Engineer: The target is an ADF-H domain-containing protein from Coemansia: MACNLSDSQIAEAYSQVLSNDGIDWMVIGYGSTRDRLSLYASGDGGVTEMALHVPDEVVFCFISFEGSRVLVTHVAEKISGVQRARGLAHQKEVAGFFNHHDVTVNTAKPSELTPTMLRDKTRHLAIKKSK

The starting nanobody, numbered sequentially along the chain, is: QVQLQESGGGLVQAGGSLRLSCAASGRLSTIAVIGWFRQAPGKEREFVAAIKWRGGSTKYVDSVKGRFTISRDNSKNTVYLEMNSLKPEDTAVYYCGASNIGRLSAASERNYNYWGQGTQVTVSS

Structure prediction before any mutation:
């Protein structure tokens, strides 16, 4: 089943993160819906701030980190098999919407969302960009 | 999906102090900023102060700088507005609002998704 990404707050936040226009991260989630994604939060405080806005749900995050654009699929450990499968089925469509991302990352705990983890996942991109 | 409840309003003499509280419940992960606004009779709602939910950065309207302090108690999911040196022109209904956009430069009320019902502050001369 396809997901709905038509909420204008999602497109607005995506544009702002891409252009470094006052925010560097955003989190989208389903709320009480099955297939409609909406903007949960955005901000300018980096991955440490973003992690505080990642609930025990399936959410997708987009963050600008040290010159790279990272798309995160977060599936909390307690999420049921049905909700997990639905969220993972939407990954490709979400990645298509966030089409200017450099790397994708899967997480299960908000504690994994750290500068160290993102640096590890983007290290090869930093070498490429410095050349 | 976010509920906000203000409390702490009342009647106070000029020069006095009050502390307003804004208790948040519901989907707290969607709260990036809490702001205080006020509306006097016959006037438009105006920005007073805002605080980032994490990090503690604040913004104030010029007329309250040095007199009002906004703060957050992480353990109680509550934001406070401590109001000192109150003046009759501070008389208004005070509203707290929540925004899912975590930057303080956007002090416009249109960026706030959820609102409390307001608490009256009356400052007598």
């Amino acid at each position: 089943m396809a997901c709905n990404l038509s909420d204008s707050q999602i497109a607005e936040a995506y544009s702002q993160v891409l252009s470094n226009d006052g925010i560097d991260w955003m989190v989208i989630g389903y709320g009480s819906t099955r297939d409609r994604l909406s903007l949960y939060a955005s901000g300018d405080g980096g991955v440490t701030e973003m992690a505080l806005h990642v609930p025990d749900e399936v959410v997708f995050c987009f963050i600008s980190f040290e010159g790279s654009r990272v798309l995160v699929t977060h599936v909390a450990e307690k999420i049921s098999g049905v909700q997990r499968a639905r969220g993972l089925a939407h990954q490709k469509e979400v990645a298509g919407f966030f089409n200017h991302h450099d790397v994708t990352v899967n997480t299960a705990k908000p504690s994994e969302l750290t500068p160290t983890m993102l640096r590890d996942k983007t290290r090869h991109l930093a070498i490429k960009k410095s050349k | 999906q976010v509920q906000l409840q203000e409390s702490g309003g009342g009647l106070v003499q000029a020069g006095g102090s009050l502390r307003l509280s804004c208790a948040a419940s519901g989907r707290l992960s969607t709260i990036a900023v809490i702001g205080w606004f006020r509306q006097a009779p016959g006037k438009e709602r105006e920005f007073v102060a805002a605080i980032k939910w994490r990090g503690g950065s604040t913004k104030y309207v010029d007329s309250v700088k040095g007199r009002f302090t906004i703060s957050r108690d992480n353990s109680k999911n509550t934001v406070y507005l401590e109001m000192n040196s109150l003046k009759p022109e501070d008389t208004a209904v005070y509203y707290c609002g929540a925004s899912n956009i975590g930057r303080l430069s956007a002090a416009s009320e249109r960026n706030y998704n959820y609102w409390g019902q307001g608490t009256q502050v009356t400052v007598s001369s």

Analyst: All structures and binding effects here are computational predictions, not measurements.

Engineer: With I101->T in the binder's CDR3, would you call the result a stronger or weaker binder?

Analyst: Weaker, by prediction. Isoleucine only grazes the target's Q9 and S42, and threonine grazes I23 and S42. The smaller, polar side chain gains no hydrogen bond here, but such faint contacts don't explain the loss well.

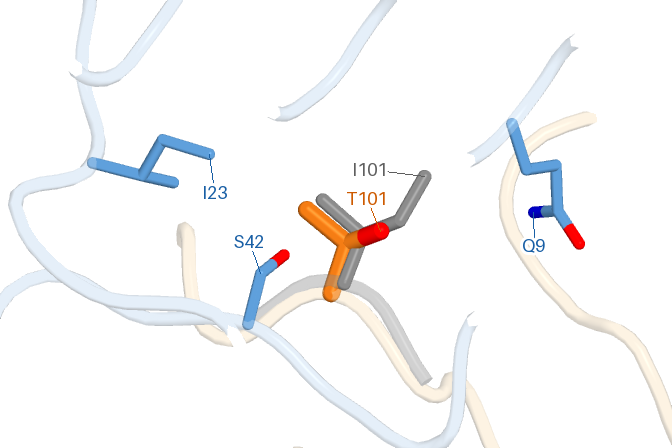
I101->T near target Q9, I23 and S42, with the old side chain gray, the new one orange and the target's residues blue. Only one of the repeated predictions is pictured each time, with dashes for its possible hydrogen bonds; the text goes by what most predictions agree on, which may be fewer bonds.

Engineer: Does S29->R/N100->V weaken or strengthen the association?

Analyst: It is predicted to weaken it greatly, leaving no reliable pose. In CDR1, S29 rests against target H53 and P55 and makes a backbone hydrogen bond to H53. In CDR3, N100 hydrogen-bonds to target Q9 and the L39 backbone, and pairs backbone to backbone with S42. Valine has no polar side chain to offer, though either change could be responsible.

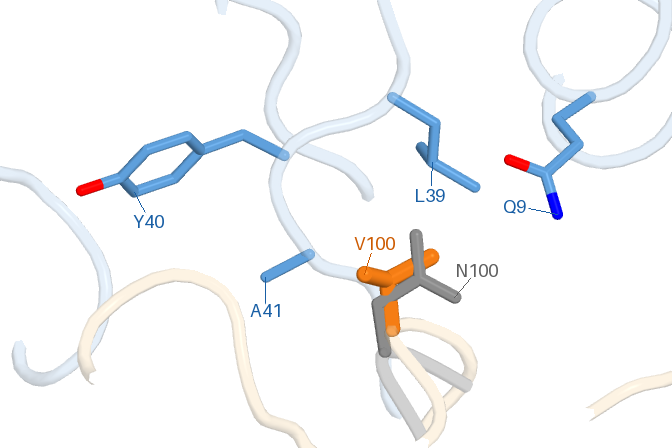
N100->V with target Q9, L39, Y40 and A41.

Engineer: Would R27->N in CDR1 hurt the binder's grip?

Analyst: Yes, binding is expected to weaken. Arginine hydrogen-bonds to target Y40 and forms a salt bridge with E57. Asparagine keeps no lasting contact, probably because it lacks both the reach and the charge.

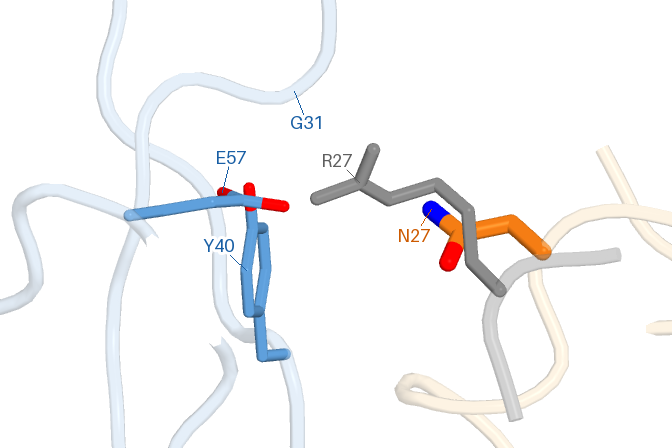
R27->N with target G31, Y40 and E57.

Engineer: Is S29->G/N100->W an improvement over the baseline?

Analyst: No, it is a large predicted step backward, with no dependable placement on the target. Glycine removes the side chain beside target H53 and P55, while tryptophan puts a bulky ring where asparagine bonded to Q9 and L39. Their effects can't be separated.

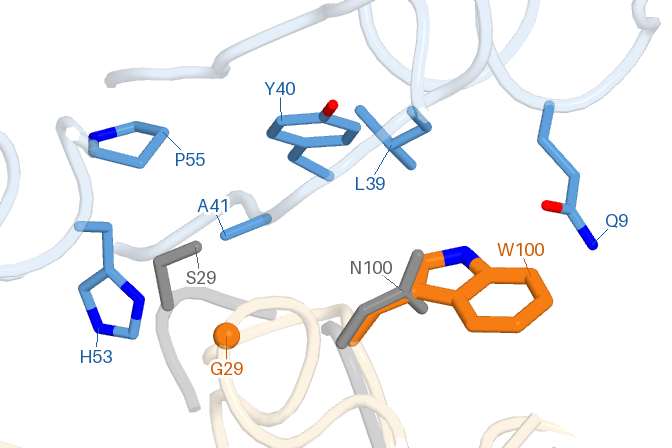
S29->G/N100->W with target Q9, L39, Y40, A41, H53 and P55.

Engineer: Is I31->T/N111->V worth it?

Analyst: Probably not; predicted binding falls sharply. Binder position 31 in CDR1 just brushes target H53 with either side chain, and position 111 in CDR3 has no persistent contact before or after. The contacts don't account for the drop.

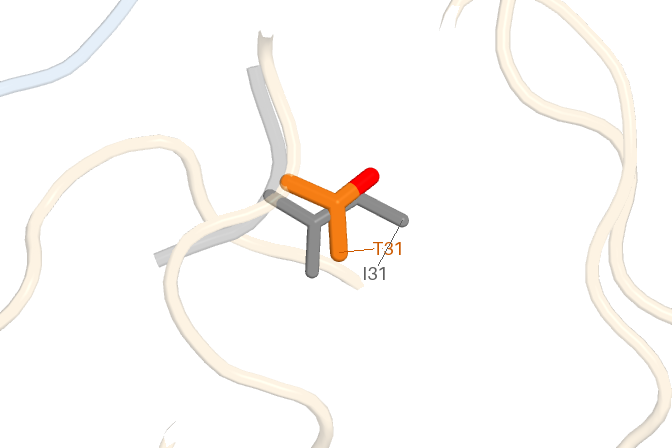
I31->T, with no target residue close enough to be drawn.

Engineer: Would R103->K in CDR3 make a stronger or weaker binder?

Analyst: Neither; the prediction is comparable, so the baseline stays. Arginine forms a salt bridge with target D21, hydrogen-bonds to its backbone and lies against G22. Lysine gives up the D21 bonds and lies along G22 and I23. That suggests those bonds are dispensable, at least with a long, positive side chain still there.

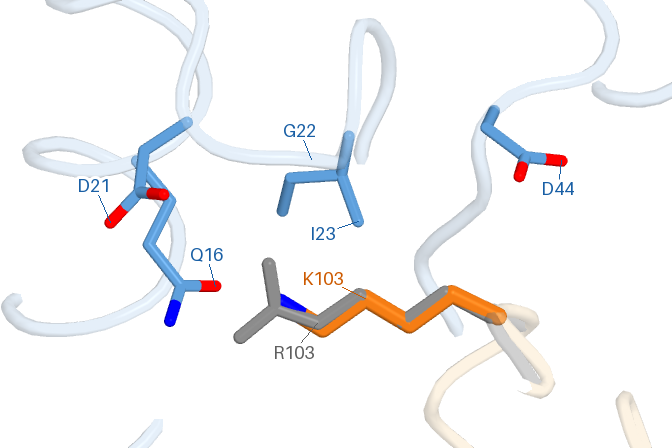
R103->K with target Q16, D21, G22, I23 and D44.

Engineer: Does T30->I/G55->S weaken or strengthen binding?

Analyst: It weakens it greatly in the prediction. T30 in CDR1 sits against target Y40, which isoleucine hardly reaches despite being larger. In CDR2, G55 has no regular contact, and serine only skims target E49 and L52. Binder S29 also loses its backbone bond to H53. CDR1 may have shifted, but either change could cause that.

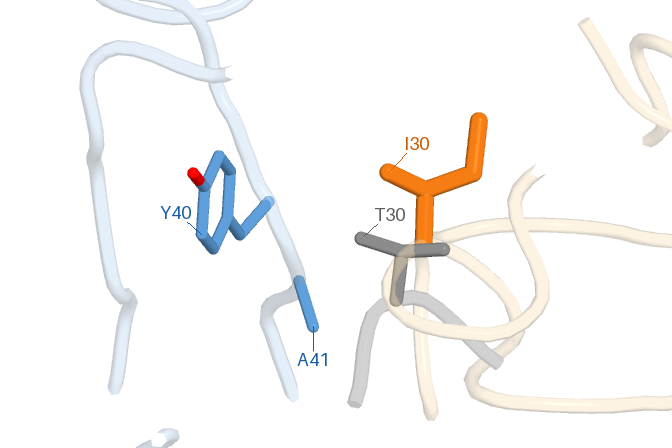
T30->I with target Y40 and A41.

Engineer: Would K52->Y in CDR2 hurt the grip?

Analyst: Yes, severely by prediction, and no trustworthy pose remains. Lysine forms salt bridges with target D44 in a loop and E49 on a helix. A neutral aromatic ring can't replace that pairing, so the positive charge looks important for this acidic patch.

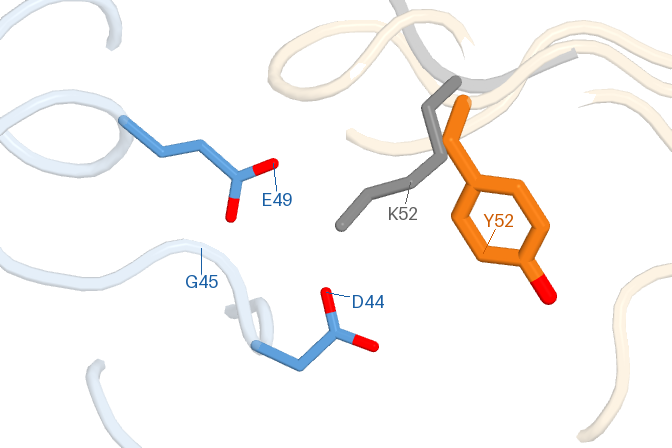
K52->Y laid onto the earlier design's pose, with target D44, G45 and E49.

Engineer: Does N100->F/I101->V improve on the baseline?

Analyst: No, it is predicted to be far worse, and its placement is uncertain. Valine trims a side chain that only grazed target Q9 and S42, while phenylalanine removes the amide suited to Q9 and the L39 backbone. I suspect the latter, though this pair can't establish it.

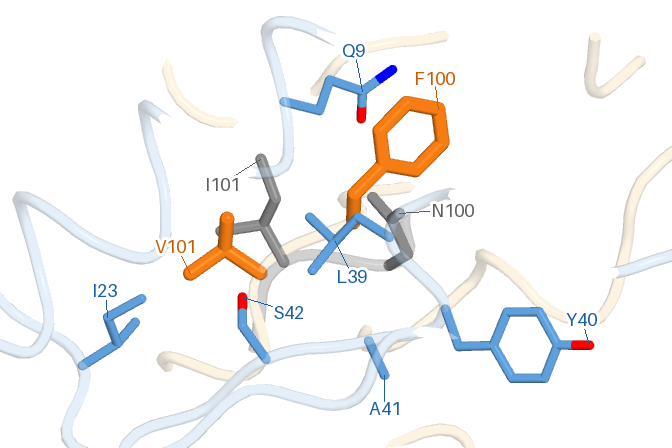
N100->F/I101->V with target Q9, I23, L39, Y40, A41 and S42.

Engineer: How about K52->N/R54->Y in CDR2? Worth it?

Analyst: Probably not; a steep fall in binding is predicted, without a credible pose. The pair removes the charge facing target D44 and E49, and replaces the flexible arginine resting on L52 with a rigid ring. That fits the K52->Y result, but tyrosine's own effect at 54 is unknown.

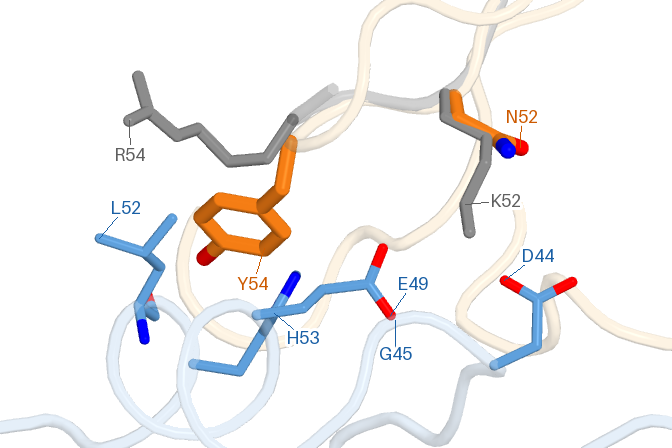
K52->N/R54->Y laid onto the earlier design's pose, with target D44, G45, E49, L52 and H53.

Engineer: With N100->I/R103->W, is the binder stronger or weaker?

Analyst: Much weaker, as modelled, with no settled pose. Hydrophobic side chains replace both the amide that bonds to target Q9 and L39 and the arginine paired with D21. CDR3 loses polar groups at both sites, so neither change can be singled out.

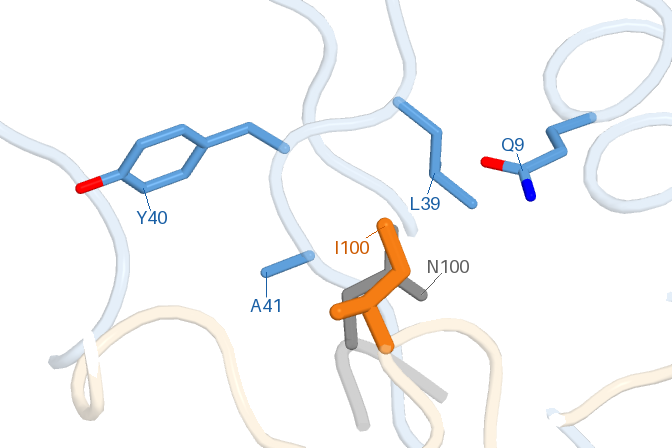
N100->I with target Q9, L39, Y40 and A41.

Engineer: Does N100->I alone weaken or strengthen the association?

Analyst: It weakens it drastically in the prediction, again without a reliable pose. So this change is damaging even with R103 intact. Isoleucine is close to asparagine in size, but branches near the backbone and has no side-chain hydrogen bonding. The site by target Q9, L39 and S42 appears to need asparagine's shape and polarity.

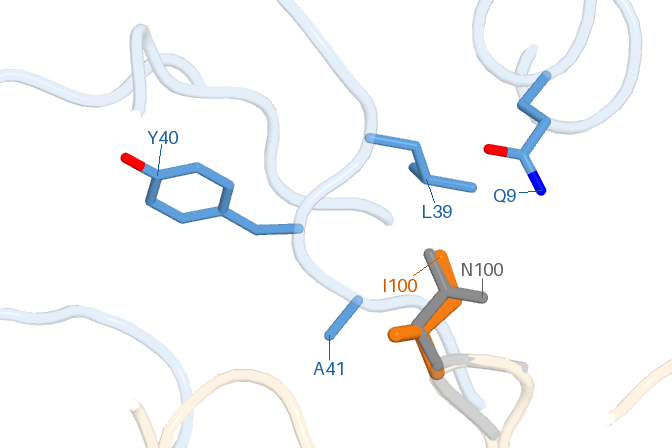
N100->I with target Q9, L39, Y40 and A41.

Engineer: Would I31->T by itself hurt the grip?

Analyst: Yes, a large loss is predicted, and the pose becomes doubtful. The earlier drop therefore needn't involve N111->V. Since isoleucine only brushes target H53, the contacts explain little; it may instead support the shape of CDR1.

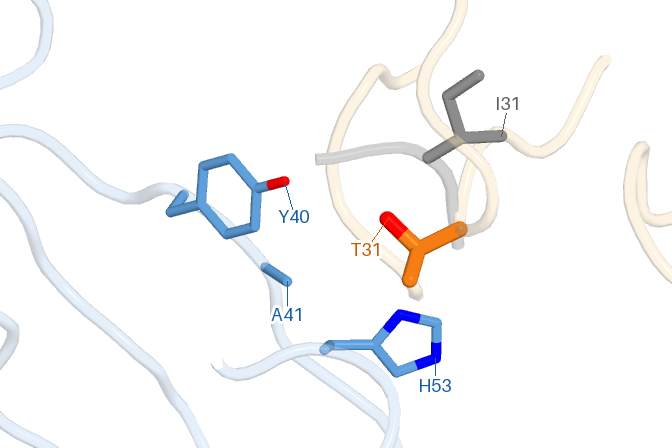
I31->T with target Y40, A41 and H53.

Engineer: Is G102->A in CDR3 an improvement over the baseline?

Analyst: Yes, a predicted improvement, and it becomes the baseline. Glycine's backbone hydrogen-bonds to that of target S42; alanine keeps this pairing and extends it to D44. Binder R103 also settles against D44, although S29 loses its backbone bond to H53. Alanine is less flexible than glycine and may steady the loop along the edge of the target's strand.

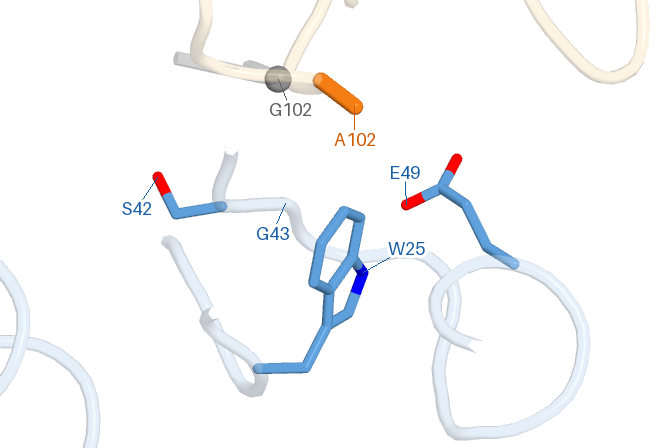
G102->A with target W25, S42, G43 and E49.

Engineer: Is A32->N/I101->S worth adding to that?

Analyst: Probably not; predicted binding drops heavily, with no convincing pose. A32 in CDR1 lightly touches target A41, S42 and H53, and I101 grazes I23 and S42. Asparagine might crowd the first site, or serine might leave the second underfilled, but these light contacts don't settle it.

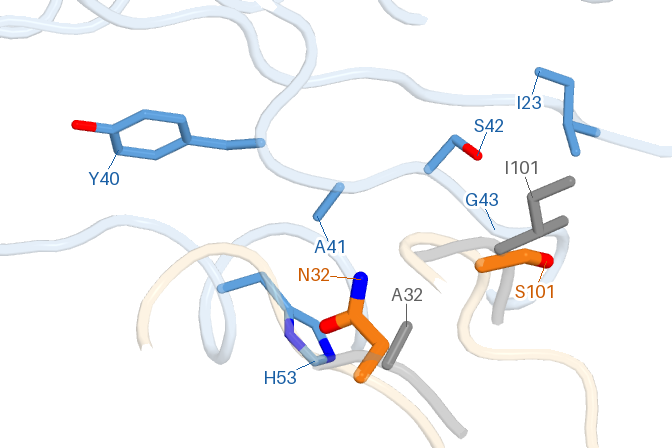
A32->N/I101->S with target I23, Y40, A41, S42, G43 and H53.

Engineer: Would K52->R/N100->D give a stronger or weaker binder?

Analyst: Far weaker by prediction, and it can't be placed reliably. Arginine keeps the charge facing target D44 and E49, but has a broader tip than the lysine nestled against E49. Aspartate keeps the shape of N100, which bonds to Q9 and S42, but swaps a hydrogen-bond donor for a negative charge. Both look conservative, yet at least one is poorly tolerated.

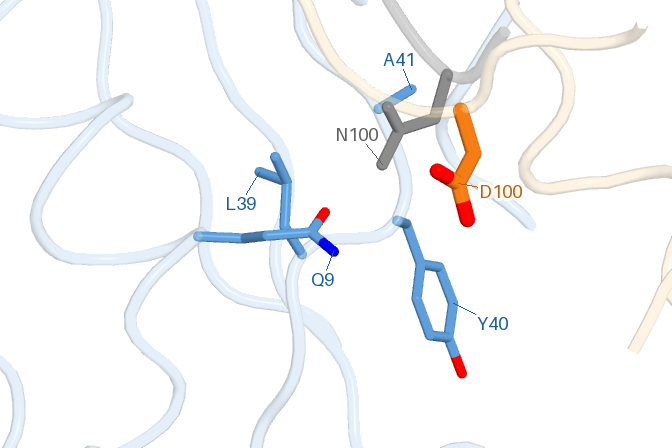
N100->D laid onto the earlier design's pose, with target Q9, L39, Y40 and A41.

Engineer: Does I101->T/A107->I in CDR3 weaken or strengthen the association?

Analyst: It is predicted to strengthen it, and both changes join the baseline. Threonine hydrogen-bonds to target S42, where isoleucine only grazed I23 and S42. Position 107 has no sustained target contact with either side chain, and binder R103 loses its bond to the D21 backbone. I101->T alone was unfavorable in the starting design, so A102, I107 or both may let its hydroxyl find S42. Neither new change can take sole credit.

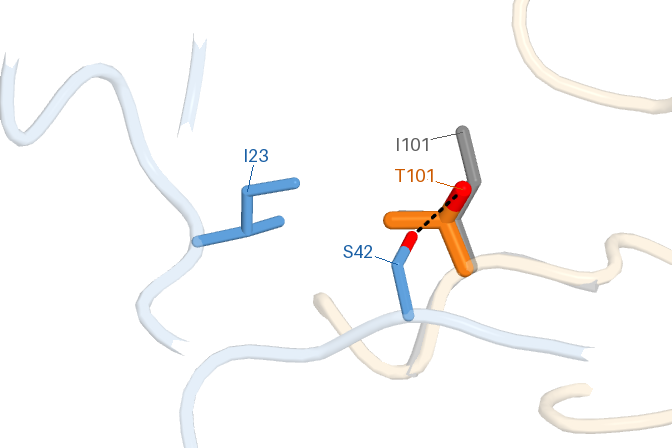
I101->T with target I23 and S42.

Engineer: Which design is best overall?

Analyst: The one carrying I101->T/G102->A/A107->I, predicted to bind far better than the start, with a confidently modelled interface: QVQLQESGGGLVQAGGSLRLSCAASGRLSTIAVIGWFRQAPGKEREFVAAIKWRGGSTKYVDSVKGRFTISRDNSKNTVYLEMNSLKPEDTAVYYCGASNTARLSAISERNYNYWGQGTQVTVSS

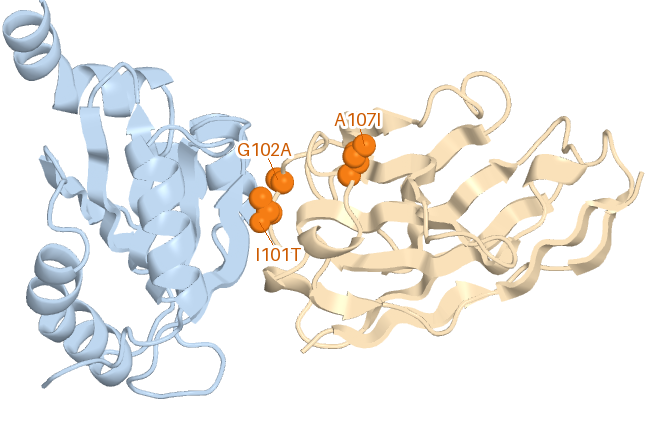
The whole final complex, with the target pale blue, the binder pale orange and the side chains that differ from the start as orange spheres.

Engineer: What does this target want from a binder?

Analyst: The predictions favor a CDR3 that pairs backbone to backbone with target S42 and D44. That means asparagine at binder position 100, also bonding to Q9, and alanine over glycine at 102. Threonine at 101 adds a bond to S42, but is favored only in the company of A102 and I107. Position 103 lies against the target's G22 loop and, in the starting design, accepts lysine as well as arginine.

In CDR2, they favor lysine at 52 for the acidic D44 and E49, with R54 resting on L52 and H53. In CDR1, they favor keeping T30 against target Y40 and isoleucine at 31, despite its slight contact. R27 does better than asparagine in the starting design, though it is not among the final interface contacts.

They argue against hydrophobic replacements for N100, removing the charge at 52, and threonine at 31. Aspartate at 100, arginine at 52 and asparagine at 32 also deserve caution, although each appears only alongside another change.